A phenylalanine on a helix, beside a strand surface rich in hydrophobic side chains, marks this site on the ribonuclease P protein component from Gammaproteobacteria. Basic residues border the patch, and the target's charged C-terminal tail lies nearby. The binder is a nanobody.

Target sequence: MTEYCFPRHVRLLNAGDYQSVFNDTSSKVFAGEFLLLARKRDDDQTRLGLIVSKKTDKRAVGRNRIKRLVRDSFRHHKIPLSGLDIVFLARHGIKELENADLHNRLDKAWDQLAKKALKPTQNKKRDQSRQK

Starting nanobody: EVQLVESGGGLVQAGGSLGLSCSASGLTDDTFSLGWYRQAPGKQREFVARIYIFGIISYADTVKGRFTISRDNAKNTVYLQMNSLKPEDTAVYYCSSEDVRDRYYWGQGTLVTVSS

Here is the predicted structure of the unmutated complex.
């Protein structure tokens, strides 16, 4: 039953969903071995997409471990993240983190992302002629 | 450190095409995107196009369908192909690099003039 904790309605489902987050990023959290990117939605739903490449970990079991830990942590933070489409991007070195350490870092990063989502978007000043 | 050198600017007739290139050196594992911005006289610098290190591409609406960004990873060079140029595309074009900490690095700029 745990394999259904991440249903389709909380997932970014296709390349267009991911592209939308990058095209209209409202907040970003750098956490060393990973990044979180967020786009504001027009509703109160929350979705998550994961980018964990073979450059992050060549082994499928290793990539799946990272994905499982991220999904588990996300499931417990959906309410503070209401109204966001989120991309998790794994970076070099994340495979070396122990489960508890990665979990703790994820918990802090979700909180930071939620707080940044409440602030006026400062990064849009760099792209201030964008009509979106 | 990070150094960005643009080339390819010049004078072109409206409806014409021009290709810009940017040679990048000093990029690190912290590099997040490479891109192009432009600044017309008396105006704020504005986003044109960006390519992320994982291959996702973003364009400003005003250039979508006319401009194409691409990258040659072997040469650490990013390109901007500009087609169907309009007088309002006249600007100094800057190559940019963004890192994962939101720091931006800029080239010296190359002038593009589109005459009617």
């Amino acid at each position: 039953m745990t394999e259904y904790c991440f249903p389709r309605h909380v997932r970014l489902l296709n390349a267009g969903d991911y592209q939308s987050v990058f095209n209209d990023t409202s907040s970003k959290v750098f956490a060393g071995e990973f990044l979180l990117l967020a786009r504001k939605r027009d509703d109160d739903q929350t979705r998550l997409g994961l980018i964990v490449s073979k450059k992050t970990d060549k082994r499928a079991v290793g990539r799946n471990r990272i994905k499982r830990l991220v999904r588990d942590s996300f499931r417990h933070h959906k309410i503070p993240l209401s109204g966001l489409d989120i991309v998790f991007l794994a970076r070099h070195g994340i495979k070396e983190l122990e489960n508890a350490d990665l979990h703790n870092r994820l918990d802090k990063a979700w909180d930071q992302l939620a707080k940044k989502a409440l602030k006026p978007t400062q990064n849009k000043k760099r792209d201030q002629s964008r009509q979106k | 450190e990070v150094q960005l050198v643009e080339s390819g600017g010049g004078l072109v007739q409206a409806g014409g095409s021009l290709g810009l290139s940017c040679s990048a050196s000093g990029l690190t594992d912290d590099t997040f995107s490479l891109g192009w911005y432009r600044q017309a006289p008396g105006k704020q610098r504005e986003f044109v196009a960006r390519i992320y290190i994982f291959g996702i591409i973003s364009y400003a609406d005003t250039v979508k369908g006319r401009f194409t960004i691409s990258r040659d990873n072997a040469k650490n060079t990013v390109y901007l192909q500009m087609n169907s140029l309009k007088p309002e595309d006249t600007a100094v074009y800057y190559c940019s690099s963004e890192d994962v900490r939101d720091r931006y690095y800029w080239g010296q700029g190359t002038l593009v003039t589109v005459s009617s």

All structures and effects on binding here are a prediction model's assessment, not measurements. Numbering runs sequentially along each chain and follows no antibody scheme. Each variant is made from, and compared with, the template, the best design so far.

The first variant is Val100→Phe in CDR3, where valine rests against target Phe30, Leu35 and Arg91. It is predicted to weaken binding, and valine stays. No reliable binding geometry emerges, possibly because the ring is too large for this spot.

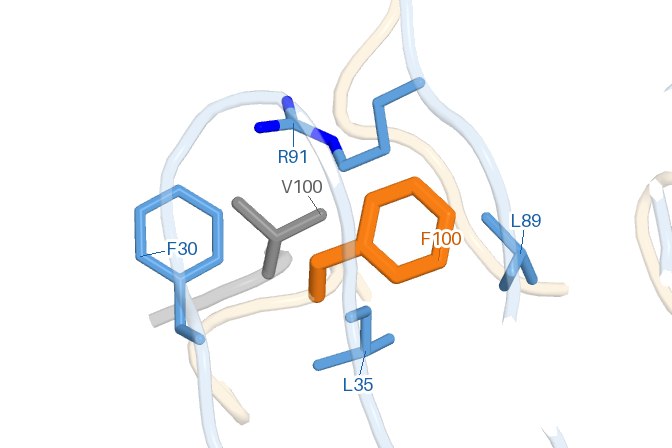
Val100→Phe near target Phe30, Leu35 and Arg91, with the old side chain gray, the new one orange and target residues blue. Each close-up shows one of several predicted models, with close polar atoms joined by dashes; the text goes by what most predictions agree on, which may be fewer bonds.

Next comes Tyr52→Phe/Ser58→Gln/Arg103→Lys. In CDR2, Tyr52 touches target Phe22 and hydrogen-bonds to its backbone, while Ser58 bonds to target Asn23. CDR3's Arg103 has no consistent partner. The result is a predicted gain and a new template. Phe52 keeps the packing without the hydrogen bond, Gln58 lies against target Asn23 and bonds to its backbone, and Lys103 stays unengaged. Glutamine's longer reach may help, though no mutation is isolated.

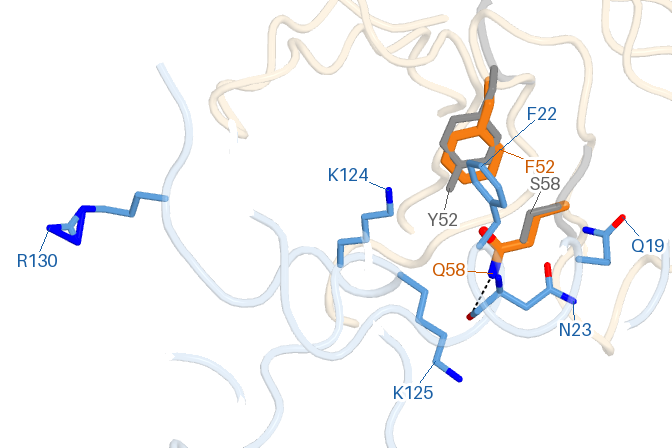
Tyr52→Phe/Ser58→Gln near target Gln19, Phe22 and Asn23.

Phe54→Ile replaces a CDR2 ring that contacts target Phe22 and Leu89. It is predicted to strengthen binding and is carried forward. Isoleucine keeps both partners, and framework Arg45 and Trp106 now reach target Gln131 and Arg130, respectively. A smaller hydrophobe may let the nanobody seat better.

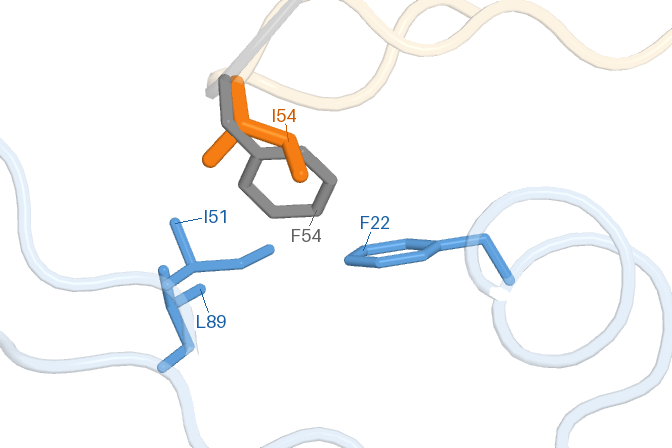
Phe54→Ile beside target Phe22, Ile51 and Leu89.

Phe32→Leu alters CDR1, where the ring spans target Phe22, Lys28, Leu35 and Leu37. The predicted loss is large, and the template stands. Leucine only grazes target Lys28 and Leu35, while binder Tyr104 and Trp106 leave target Arg130. The patch seems to need a broad aromatic face.

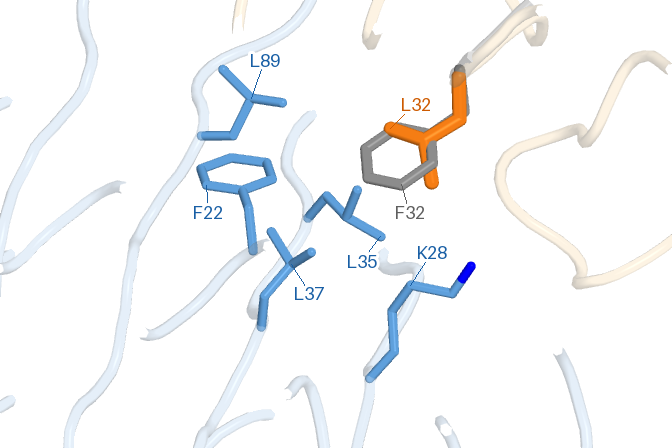
Phe32→Leu among target Phe22, Lys28, Leu35 and Leu37.

Phe32→Val/Glu98→Ser/Asp102→Tyr changes the same ring along with acids in CDR3. Glu98 forms salt bridges with target Lys28, Arg126 and Arg130, and Asp102 pairs with that same lysine. Binding is predicted to weaken sharply, so the set is dropped. The nanobody cannot be placed reliably, plausibly because hydrophobic coverage and charge pairing go together.

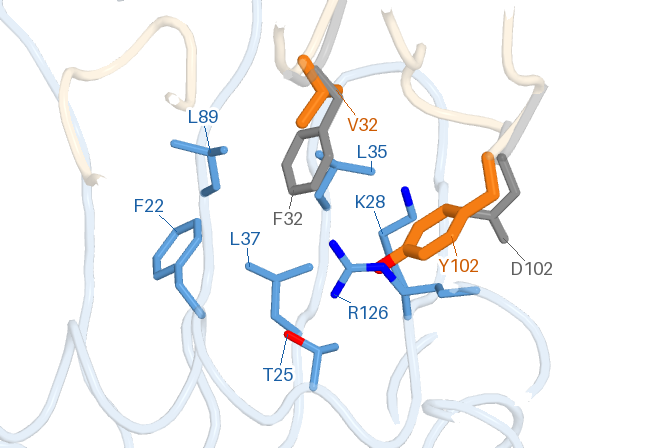
Phe32→Val/Asp102→Tyr, overlaid on the template's pose, near target Phe22, Lys28 and Leu35.

In Phe32→Asp/Ile56→Arg, both original residues touch target Phe22, the isoleucine from CDR2. This brings a large predicted loss, and neither mutation is kept. The binding geometry is uncertain, but burying charges against a nonpolar surface is probably costly.

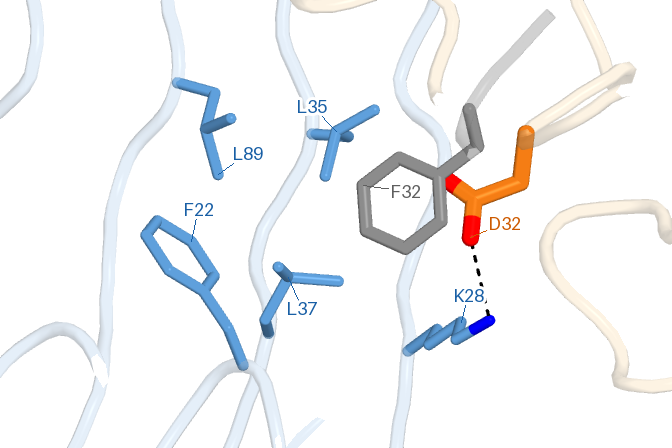
Phe32→Asp facing target Phe22, Leu35 and Leu37.

Phe32→Leu/Gln58→Gly/Glu98→Asp alters the CDR1 ring, the partner of target Asn23 and the acid linking target Lys28 to the tail. It is predicted to weaken binding and is set aside. Leu32 holds only target Leu35, Gly58 skims target Asn23, and Asp98 pairs only with target Lys28. Binder Ile54 and Arg45 also lose contacts. However, Ile56 gains target Tyr18 and Gln19, and Ile57 gains a backbone hydrogen bond to target Asn23, which may explain why the loss is milder than with Phe32→Leu alone.

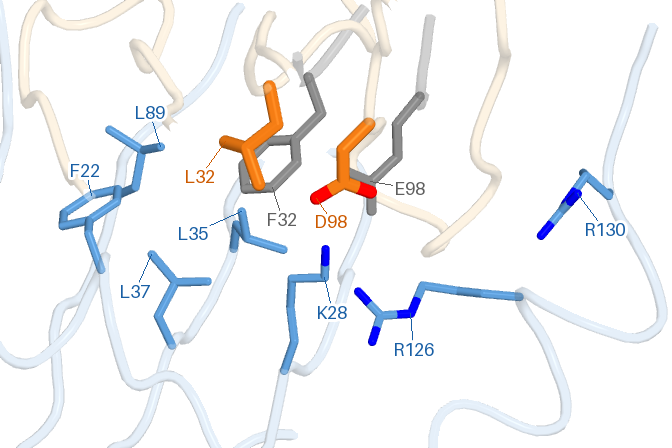
Phe32→Leu/Glu98→Asp with target Lys28, Leu35, Arg126 and Arg130.

Phe52→Glu/Asp99→Glu/Asp102→Phe follows. Phe52 leans on target Phe22, while Asp99 brushes target Lys28 and Asp102 forms a salt bridge with it. A large predicted loss leaves the template unchanged. No dependable complex emerges. A carboxylate beside the target ring and the removal of a lysine partner are both plausible causes.

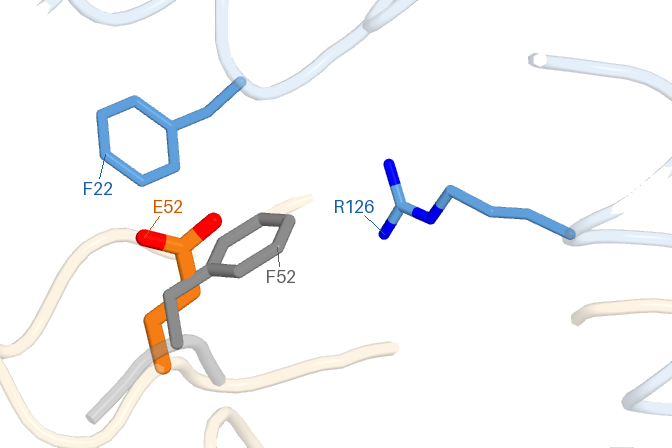
Phe52→Glu, overlaid on the template's pose, near target Phe22 and Arg126.

Arg50→Asn/Ile56→Asp/Gln58→Leu lies within CDR2. Arg50 sits near the like charges of target Arg126 and Arg130, Ile56 touches target Phe22, and Gln58 bonds to target Asn23. The variant is predicted to weaken binding greatly and is discarded. Its placement is unresolved. Any relief of repulsion may be outweighed by a charge on the hydrophobic patch and a missing hydrogen bond.

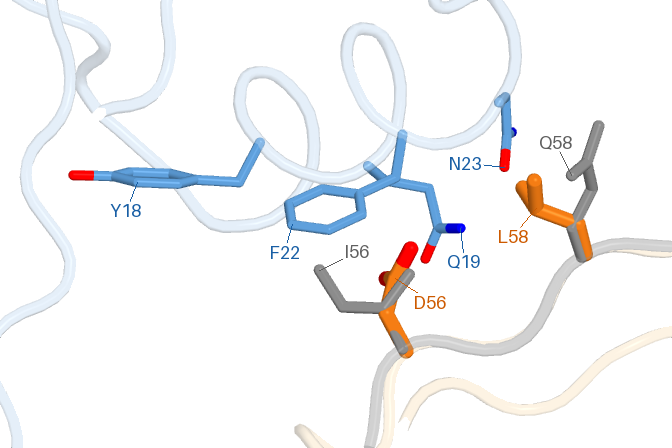
Ile56→Asp/Gln58→Leu, overlaid on the template's pose, along target Gln19, Phe22 and Asn23.

Ile56→Leu/Asp102→Ser changes a contact with target Phe22 and a salt bridge to target Lys28. It gives a predicted gain and becomes the template. The nanobody shifts, and Leu56 covers target Gln19 as well as Phe22. Target Lys28 gains hydrogen bonds with Ser102 and the Asp99 backbone, while several tail contacts disappear. A better fit on the helix and strand may outweigh those losses, though the two mutations cannot be separated.

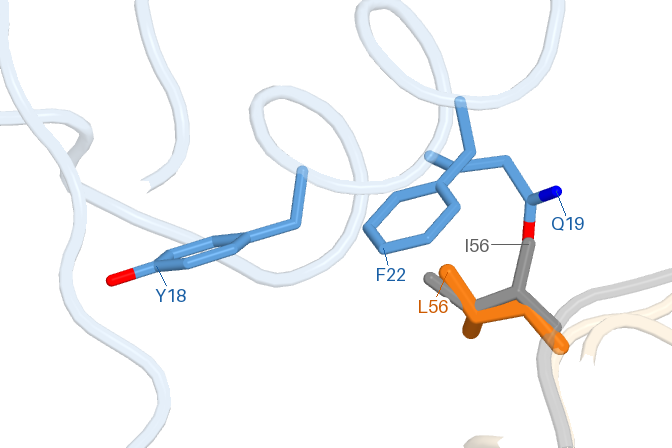
Ile56→Leu beside target Tyr18, Gln19 and Phe22.

In Asp29→Asn/Val100→Ile, the CDR1 aspartate bonds through its backbone to target Arg91, and valine contacts target Phe30 and Leu35. The outcome is a predicted loss, so both originals stay. Asn29 keeps its bond, but Ile100 loses target Leu35, and binder Phe32 and Asp99 release target Lys28. Together with Val100→Phe, this suggests little room beyond valine.

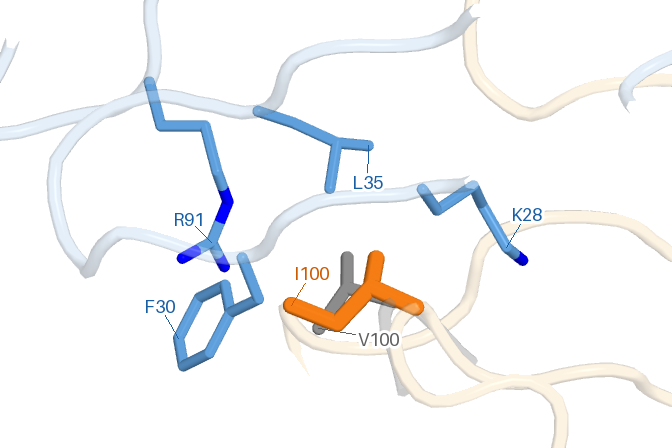
Val100→Ile near target Lys28, Phe30 and Leu35.

Ile54→Trp/Ser102→Tyr/Tyr104→Ser replaces the residues meeting target Phe22 and Leu89, target Lys28, and target Gln128, respectively. It is predicted to weaken binding substantially and is not adopted. No trustworthy arrangement is found, although crowding by the larger rings is a reasonable guess.

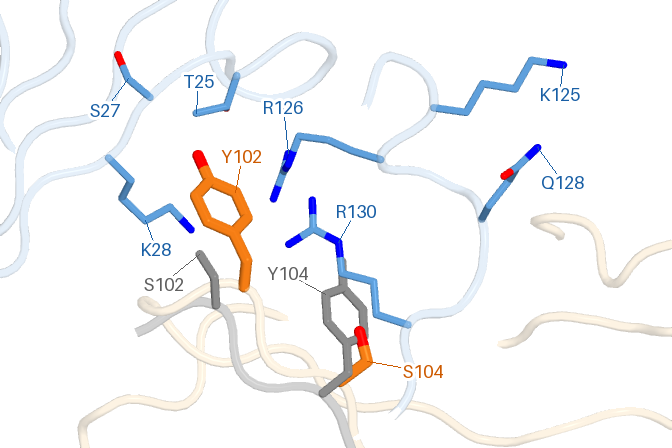
Ser102→Tyr/Tyr104→Ser near target Lys28, Arg126 and Gln128.

Ser102→Val exchanges the side chain that hydrogen-bonds to target Lys28. The predicted loss is large, and serine stays. Valine hardly reaches the lysine, the nanobody moves, and binder Phe32 and Asp99 lose their hold on it too. A small polar residue here appears to support the whole network around that charge.

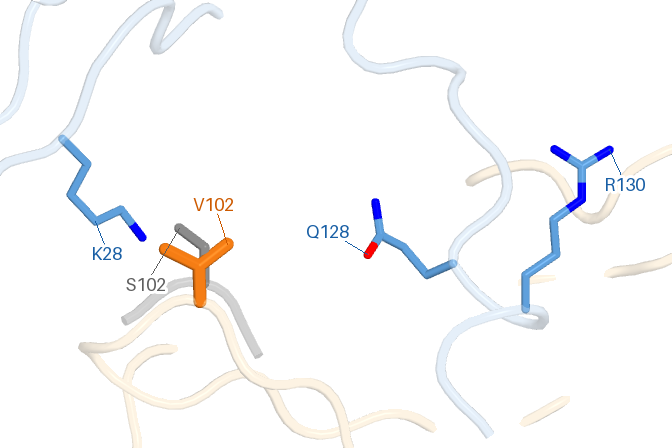
Ser102→Val with target Lys28, Gln128 and Arg130.

Asp30→Glu/Arg101→Ile involves a CDR1 salt bridge to target Arg91 and CDR3 packing against target Phe30. Binding is predicted to weaken sharply, and the template holds. Ile101 still meets the ring, but Glu30 loses the salt bridge and only skirts the target. The acid's length probably matters, though it is not tested alone.

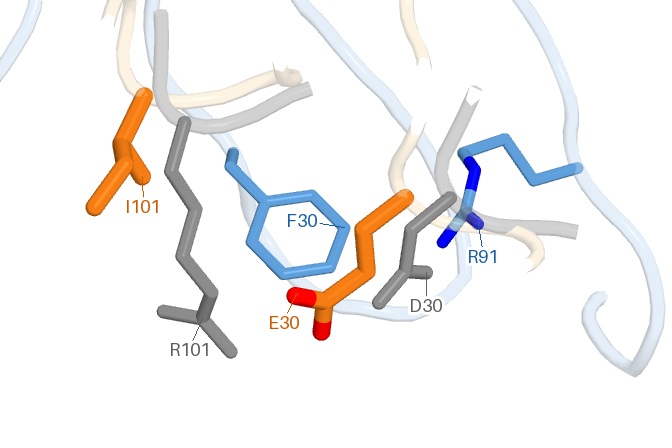
Asp30→Glu/Arg101→Ile beside target Phe30 and Arg91.

Phe52→Tyr/Glu98→Thr alters a ring against target Phe22 and an acid paired with target Lys28. A large predicted loss rules the pair out. Tyr52 regains its hydrogen bond, but Thr98 has no lasting contact. As the nanobody shifts, target Lys28 trades binder Phe32 and Asp99 for the Val100 backbone. The missing salt bridge is a likely contributor.

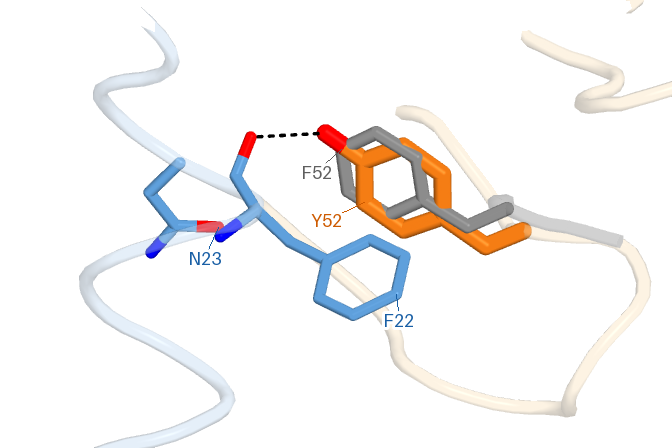
Phe52→Tyr near target Phe22 and Asn23.

Leu56→Ile/Glu98→Met changes the leucine on target Gln19 and Phe22, plus the same acid. It is predicted to weaken binding greatly and is dropped. Ile56 loses target Gln19, Met98 scarcely meets target Lys28, and binder Phe32 slips off that lysine. Earlier templates tolerate Ile56, so the lost charge is the stronger suspect.

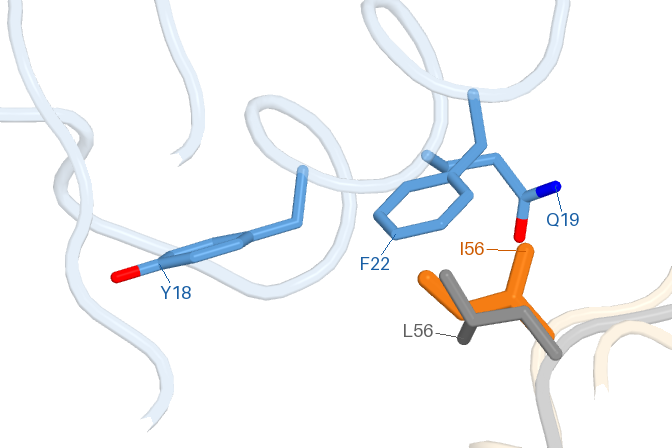
Leu56→Ile along target Tyr18, Gln19 and Phe22.

The best design overall carries Tyr52→Phe/Phe54→Ile/Ile56→Leu/Ser58→Gln/Asp102→Ser/Arg103→Lys. It shows a large predicted gain over the start, with a confidently modelled interface.

Final nanobody: EVQLVESGGGLVQAGGSLGLSCSASGLTDDTFSLGWYRQAPGKQREFVARIFIIGLIQYADTVKGRFTISRDNAKNTVYLQMNSLKPEDTAVYYCSSEDVRSKYYWGQGTLVTVSS

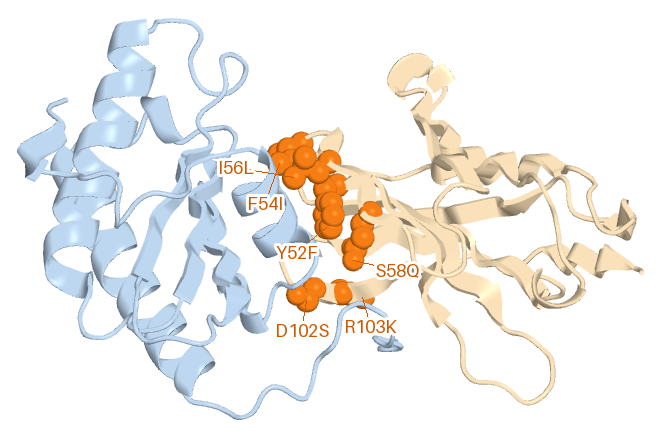
The final complex, with the target pale blue, the binder pale orange and side chains that differ from the start as orange spheres.

The predictions favor a hydrophobic cluster around target Phe22, with binder Phe32 extending onto the strand leucines, supported by Phe52, Ile54 and Leu56. At the edge, binder Gln58 supplies an amide for target Asn23. Target Lys28 is best served by binder Glu98, the Asp99 backbone and a small polar residue such as Ser102. The predictions also favor compact Val100 against target Phe30 and Leu35, and short, acidic Asp30 opposite target Arg91, while contacts with the tail appear more interchangeable. They argue against shrinking binder Phe32, enlarging Val100 or making position 102 hydrophobic. On the evidence of combined mutations, they also disfavor charges in the hydrophobic cluster and a neutral residue at binder position 98.